Substitutions in a minibinder against a Collinsella cellobiose-specific EIIB protein

The target was the PTS system cellobiose-specific EIIB component from Collinsella: MKKVLVCCNTGVTTSLLVTKIKAVAETRGLEIEIEASPISTAADHIGDADAVLLGPQVGFAKEAFEEAGAKNVRVITTEDYATQNAESILDSIESIL

The starting design was a 65-residue minibinder: SPSVEEVLEDANRRLERKVPDPGKIEGRKNLIRDIFKDFVKKEADLKSPAQLIRRMRDVFDMMVQ

The site combined a nonpolar patch around target F60, A61, A64 and F65 with the stretch from I39 to D44, and included the acidic side chains of D44 and E63. The binder laid its second helix across this surface, while V59 and M63 of its third helix met target F60 and I39, respectively. All structures and changes in binding described here were computed, and none was checked by experiment.

The first mutant carried R28->T in the second helix, where the arginine had rested against target T41 and formed a salt bridge with target D44. The substitution was predicted to be damaging. No reliable bound structure emerged, but threonine is short and uncharged, so loss of the salt bridge was a likely cause.

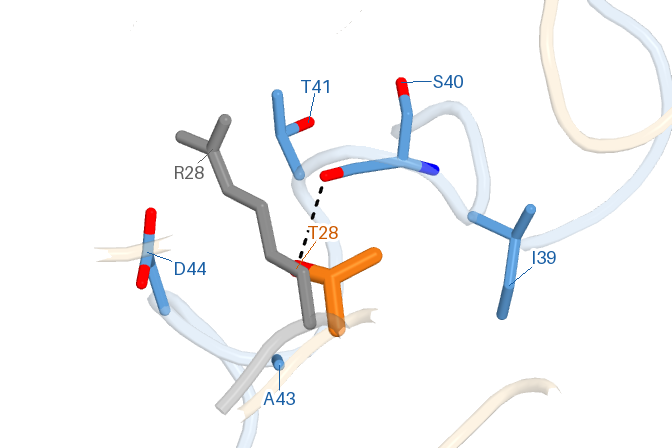
R28->T is shown with the old side chain in gray, the new one in orange and target I39, S40, T41, A43 and D44 in blue. The close-ups each come from a single predicted structure, whose polar contacts are dashed; only those that persist from model to model count as bonds in the text.

R28->E replaced the same arginine, the partner of target T41 and D44, with an acid. The calculation strongly disfavored it, and the starting design remained the current lead. The mutant could not be placed with confidence, though repulsion from D44 would explain why reversing the charge cost more than removing it.

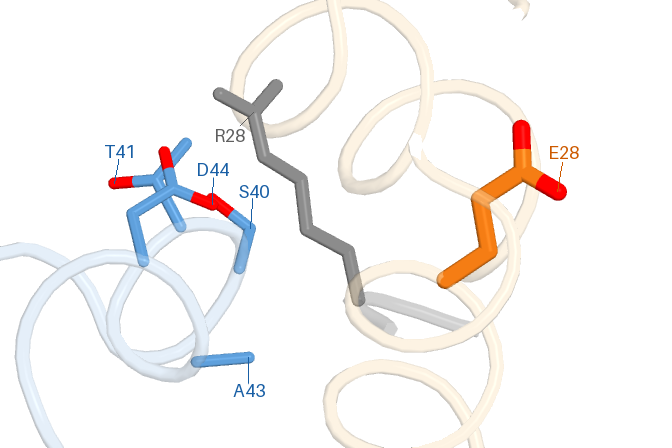
R28->E is overlaid on the earlier design's pose, beside target S40, T41, A43 and D44.

Next came L31->V + D38->H + V64->Q. Binder L31 had nestled among target A42, A43, A64 and F65, binder D38 had lain near target E63 while hydrogen bonding to the backbone of target A64, and binder V64 had touched target S40. By the model, this mutant was much less likely to bind. Its geometry was uncertain. A shorter side chain at 31 may have underfilled the nonpolar patch, but the three effects could not be separated.

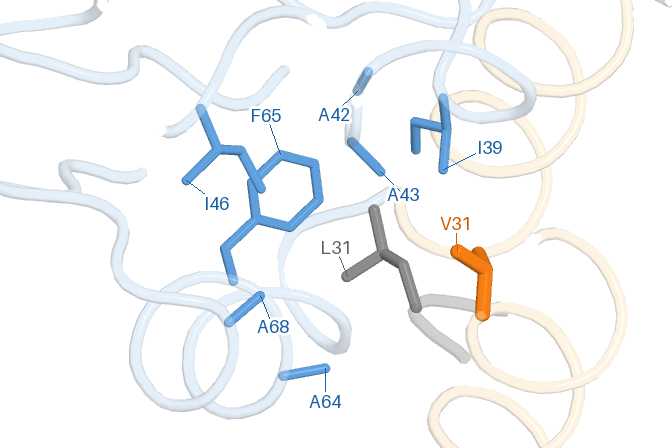
L31->V is overlaid on the earlier design's pose, among target I39, A42, A43, I46, A64, F65 and A68.

D34->L + D38->H + F39->I altered the second helix, where D34 had grazed target A64, D38 had sat by target E63 and A64, and F39 had leaned on target F60. The combination was predicted to be highly advantageous and became the current lead. L34 lay against target A64, E67 and A68, H38 contacted target E63 and A64 and hydrogen bonded to E67, and binder I39 still met target F60.

Elsewhere, binder L31 reached target I46, K37 formed a salt bridge with target E67, and K42 hydrogen bonded to the backbone of target F60, while M62 left target Q57. Taking acids away from an acidic surface and adding nonpolar contact probably both helped, although the credit belonged to the set.

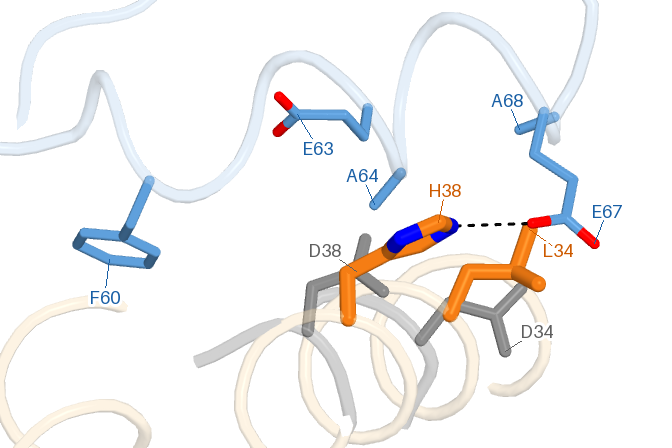
D38->H and D34->L are shown with target F60, E63, A64, E67 and A68.

On this background, K24->R + I35->W + K37->R changed the lysine touching target D44, the isoleucine seated on target F60, A61 and A64, and the lysine paired with target E67. The calculation heavily disfavored the result. R24 formed a salt bridge with D44, R37 kept the one with E67, and W35 contacted target I39, F60 and A61 but not A64. Binder K42 lost its backbone hydrogen bond. Since both charges were conserved, the bulk of tryptophan was the likeliest problem.

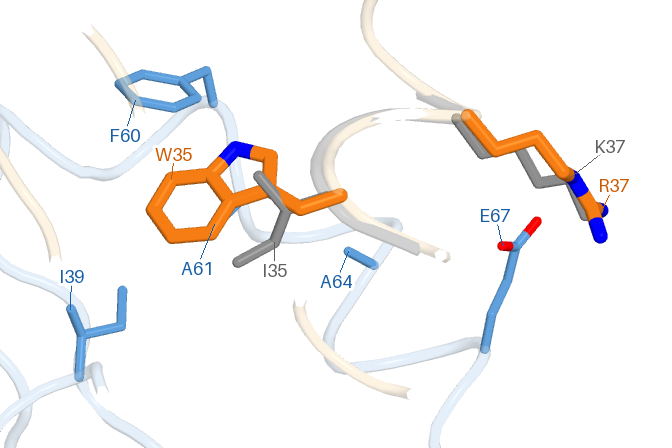
I35->W and K37->R are shown with target I39, F60, A61, A64 and E67.

R28->I + L31->M + L34->K replaced the arginine at target T41 and D44, the leucine among target A43, I46, A64 and F65, and the leucine over target A64, E67 and A68. Together they were predicted to be severely damaging, and no dependable complex was obtained. Isoleucine cannot form a salt bridge and lysine puts a charge beside two alanines, so several losses may have added up.

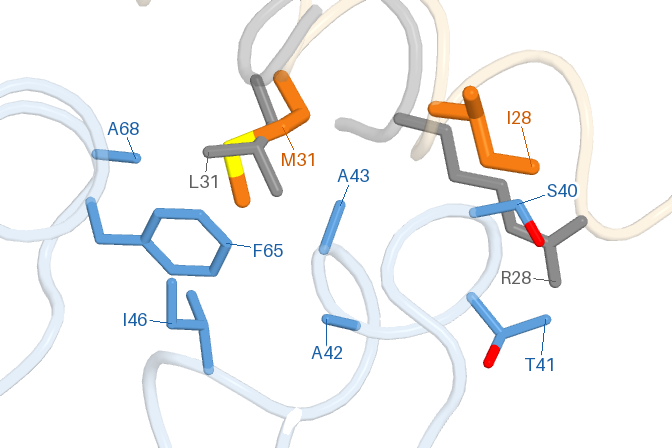
L31->M and R28->I are shown with target S40, T41, A42, A43, I46, F65 and A68.

K42->H exchanged a lysine that had paired with target E63 and hydrogen bonded to the backbone of target F60. It was predicted to be tolerated, with no clear gain, so the current lead kept K42. The histidine lay against E63 and hydrogen bonded to it, which perhaps made up for the lost interactions.

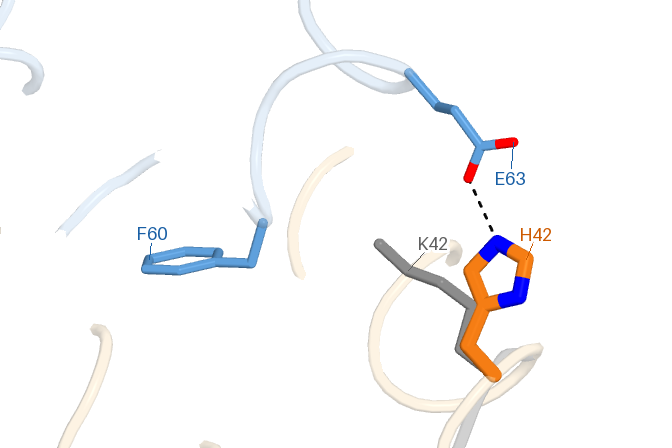
K42->H is shown with target F60 and E63.

In L34->I + I35->Y + K37->A, the old leucine had covered target A64, E67 and A68, the isoleucine had met target F60, A61 and A64, and the lysine had paired with E67. The model rated the mutant far less likely to bind and gave it no trustworthy placement. Alanine could not keep the salt bridge, and tyrosine, like tryptophan, may have been too large for position 35.

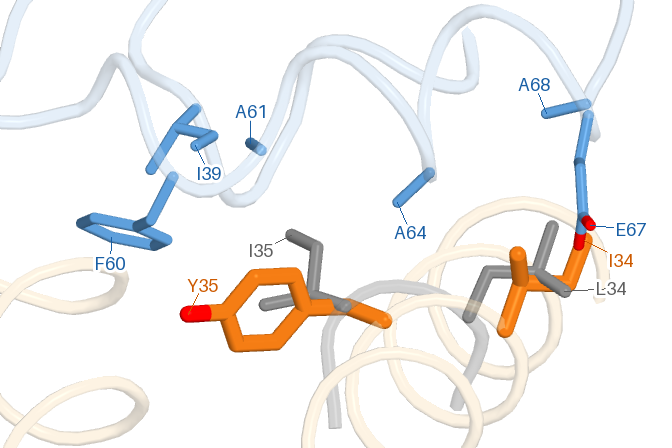
I35->Y and L34->I are shown with target I39, F60, A61, A64, E67 and A68.

N12->H changed a first-helix residue that had no persistent contact with the target. The calculation favored it, and it joined the current lead. The histidine made no lasting contact either, so the interface did not explain the gain. An effect on the binder's own fold was one possibility.

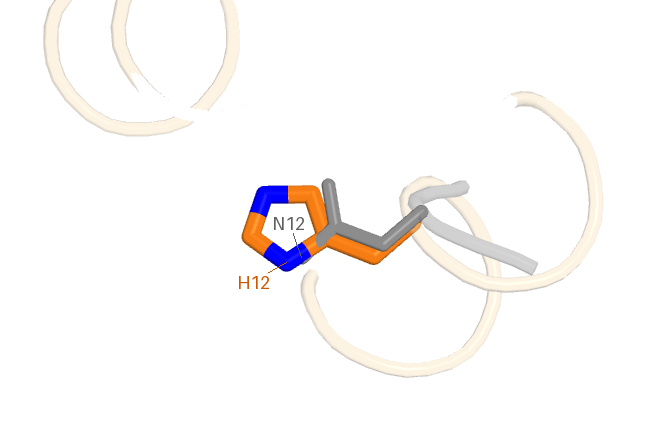
N12->H is shown, with no target residue near enough to draw.

G27->A + L34->F + H38->Y enlarged three second-helix residues. G27 had skimmed target A43, L34 had covered target A64, E67 and A68, and H38 had engaged target E63, A64 and E67. This mutant was predicted to be very damaging. The new residues kept the same partners, Y38 also pressed against E67, and the backbone of binder M63 gained a hydrogen bond to target S40, while K42 lost its bond to target F60. The larger rings may have shifted the helix, though the contacts gave little explanation for so large a drop.

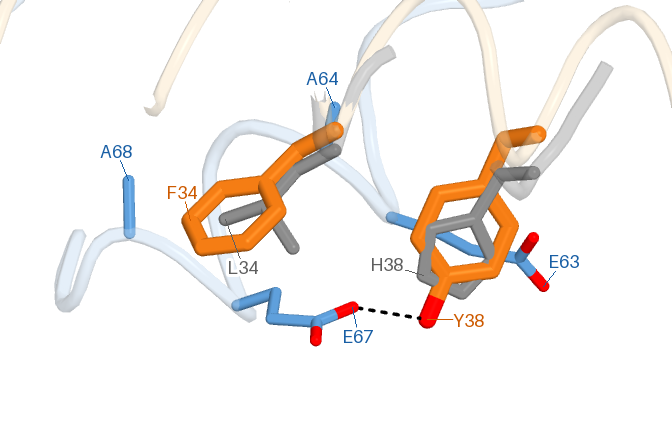
H38->Y and L34->F are shown with target E63, A64, E67 and A68.

K24->N replaced the lysine lying against target D44. By the model, binding became less likely. Asparagine still touched D44 and hydrogen bonded to it, which suggested that a neutral polar group was a poor replacement for positive charge near this acid.

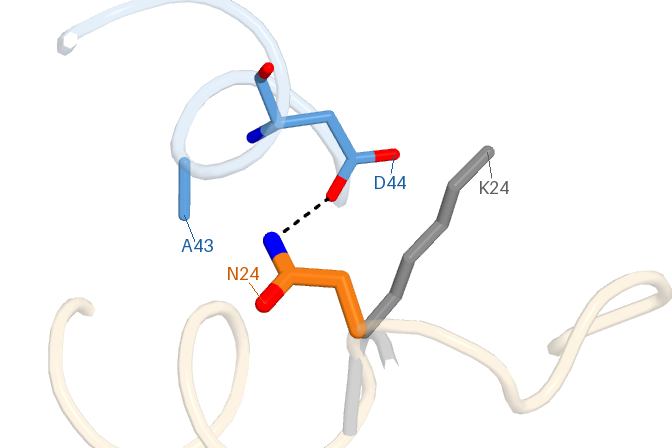
K24->N is shown with target A43 and D44.

I25->V shortened the neighboring residue, which had no regular partner on the target. The calculation was indifferent to it, and I25 was retained. Valine likewise stayed out of the interface, and the binder presumably accommodated the loss of a single carbon.

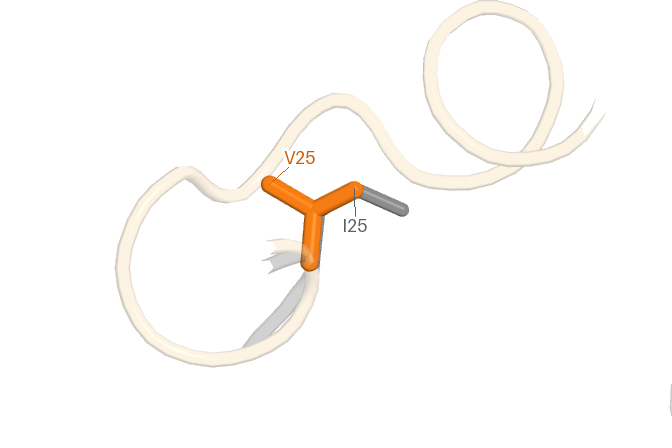
I25->V is shown, with no target residue close enough to include.

I25->V + R54->E + R57->Q combined that substitution with two in the third helix, all at positions without stable target contacts. The set was disfavored by the calculation. No new contacts appeared to account for this. Because I25->V alone had been tolerated, suspicion fell on the arginine replacements, which made the binder more negative against a site bearing several acids.

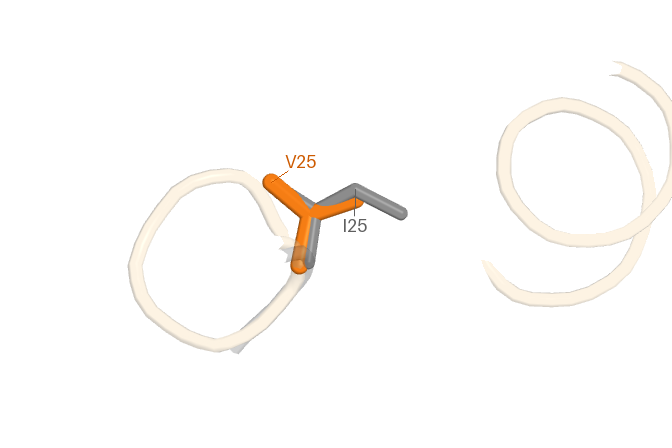
I25->V from this triple mutant is shown, with no target residue in drawing range.

F60->G removed the side chain of the binder's own F60, a third-helix residue with no consistent target contact. The mutant was much more likely to bind, by the model, and became the current lead. G60 did not engage the target either, but binder M62 moved from target N9 to target I39. Removing the ring may have let the third helix settle differently, though this was a tentative explanation, since glycine usually destabilizes helices.

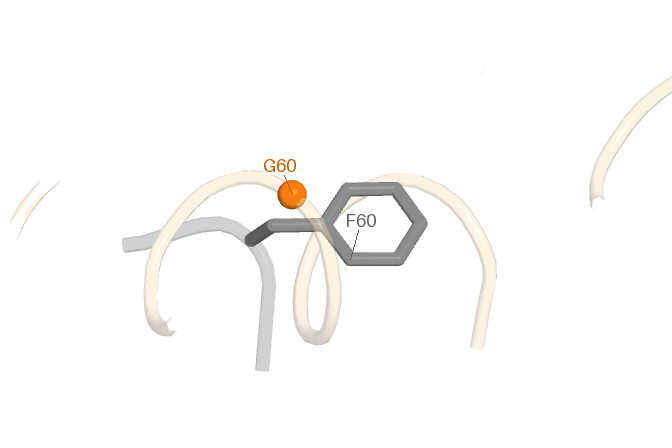
Binder F60->G is shown, with no target residue near enough to draw.

H12->N + G27->R + R57->Q restored the original residue at 12 and changed two others. Of the old residues, only G27 had brushed the target, at A43. The set was predicted to be tolerated without benefit and was not carried forward. R27 made only glancing contact with target A43 and D44. Its charge might have offset the loss of H12, or H12 might have mattered less in this background.

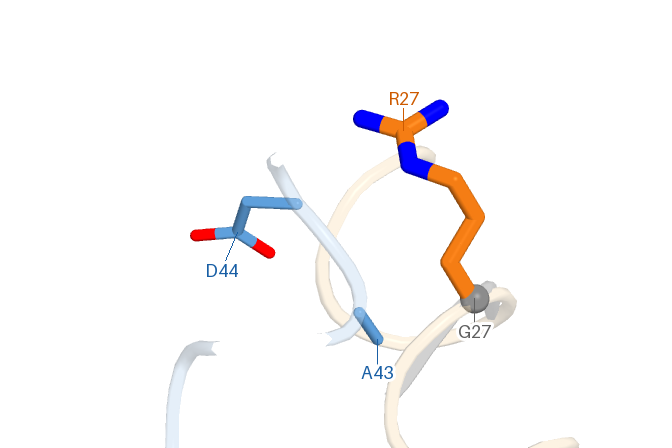
G27->R is shown with target A43 and D44.

I39->Y altered the binder isoleucine that rested on target F60. The calculation strongly disfavored it. Tyrosine still met F60, binder L15 touched target S40, and binder M63 made a backbone hydrogen bond with S40, while M62 lost target I39. The larger ring probably changed how the binder sat, a reading consistent with the earlier favored set that had replaced phenylalanine here.

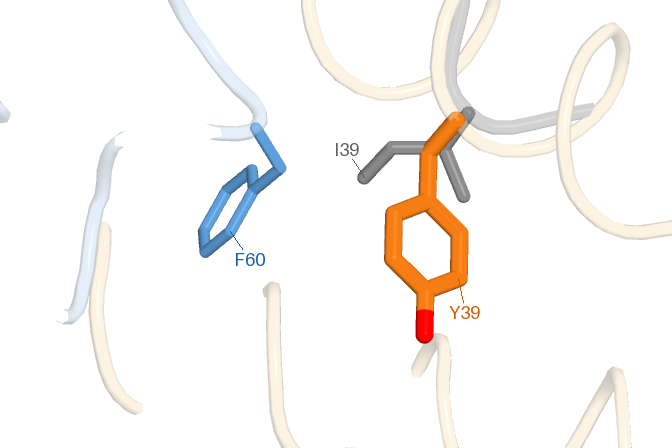
Binder I39->Y is shown with target F60.

S3->T + N30->R + A50->E changed residues in the N-terminal loop, second helix and third helix, none in sustained contact with the target. Predicted binding was essentially unchanged, and the current lead stood. R30 only just reached target E67 and A68 and the other two stayed clear, so these positions were probably too peripheral to matter much.

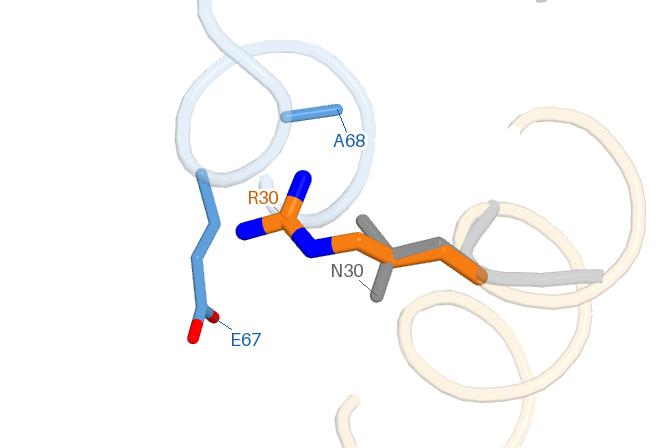
N30->R is shown with target E67 and A68.

The best design overall carried N12->H + D34->L + D38->H + F39->I + F60->G and was strongly favored over the start by the calculation, with a confidently modelled interface: SPSVEEVLEDAHRRLERKVPDPGKIEGRKNLIRLIFKHIVKKEADLKSPAQLIRRMRDVGDMMVQ

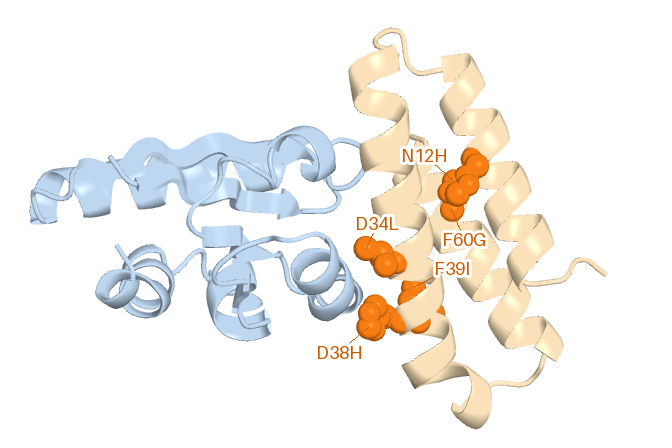
The final complex is shown with the target in pale blue, the binder in pale orange and the side chains that differ from the start as orange spheres.

Against this target, the predictions favored a helix with a medium-sized aliphatic center. Binder L31 sat among target A43, I46, A64 and F65, L34 covered target A64, E67 and A68, and binder I35 and I39 met target F60. From the third helix, V59, M62 and M63 extended the nonpolar cover over target F60 and I39. Around that center, the predictions favored positive or hydrogen-bonding side chains facing the target's acids: K24 and R28 at D44, K37 and H38 at E67, and lysine or histidine at position 42 beside E63. Binder H12 and G60 were also favored, apparently through indirect effects.

The clearest things to avoid, by the model, were loss of positive charge at binder position 24 or 28, above all an acid at 28, and tyrosine at 39. Combined substitutions argued less directly against acids at 34 and 38, large aromatic rings at 34, 35 and 38, a shorter side chain at 31, and a more negative binder overall.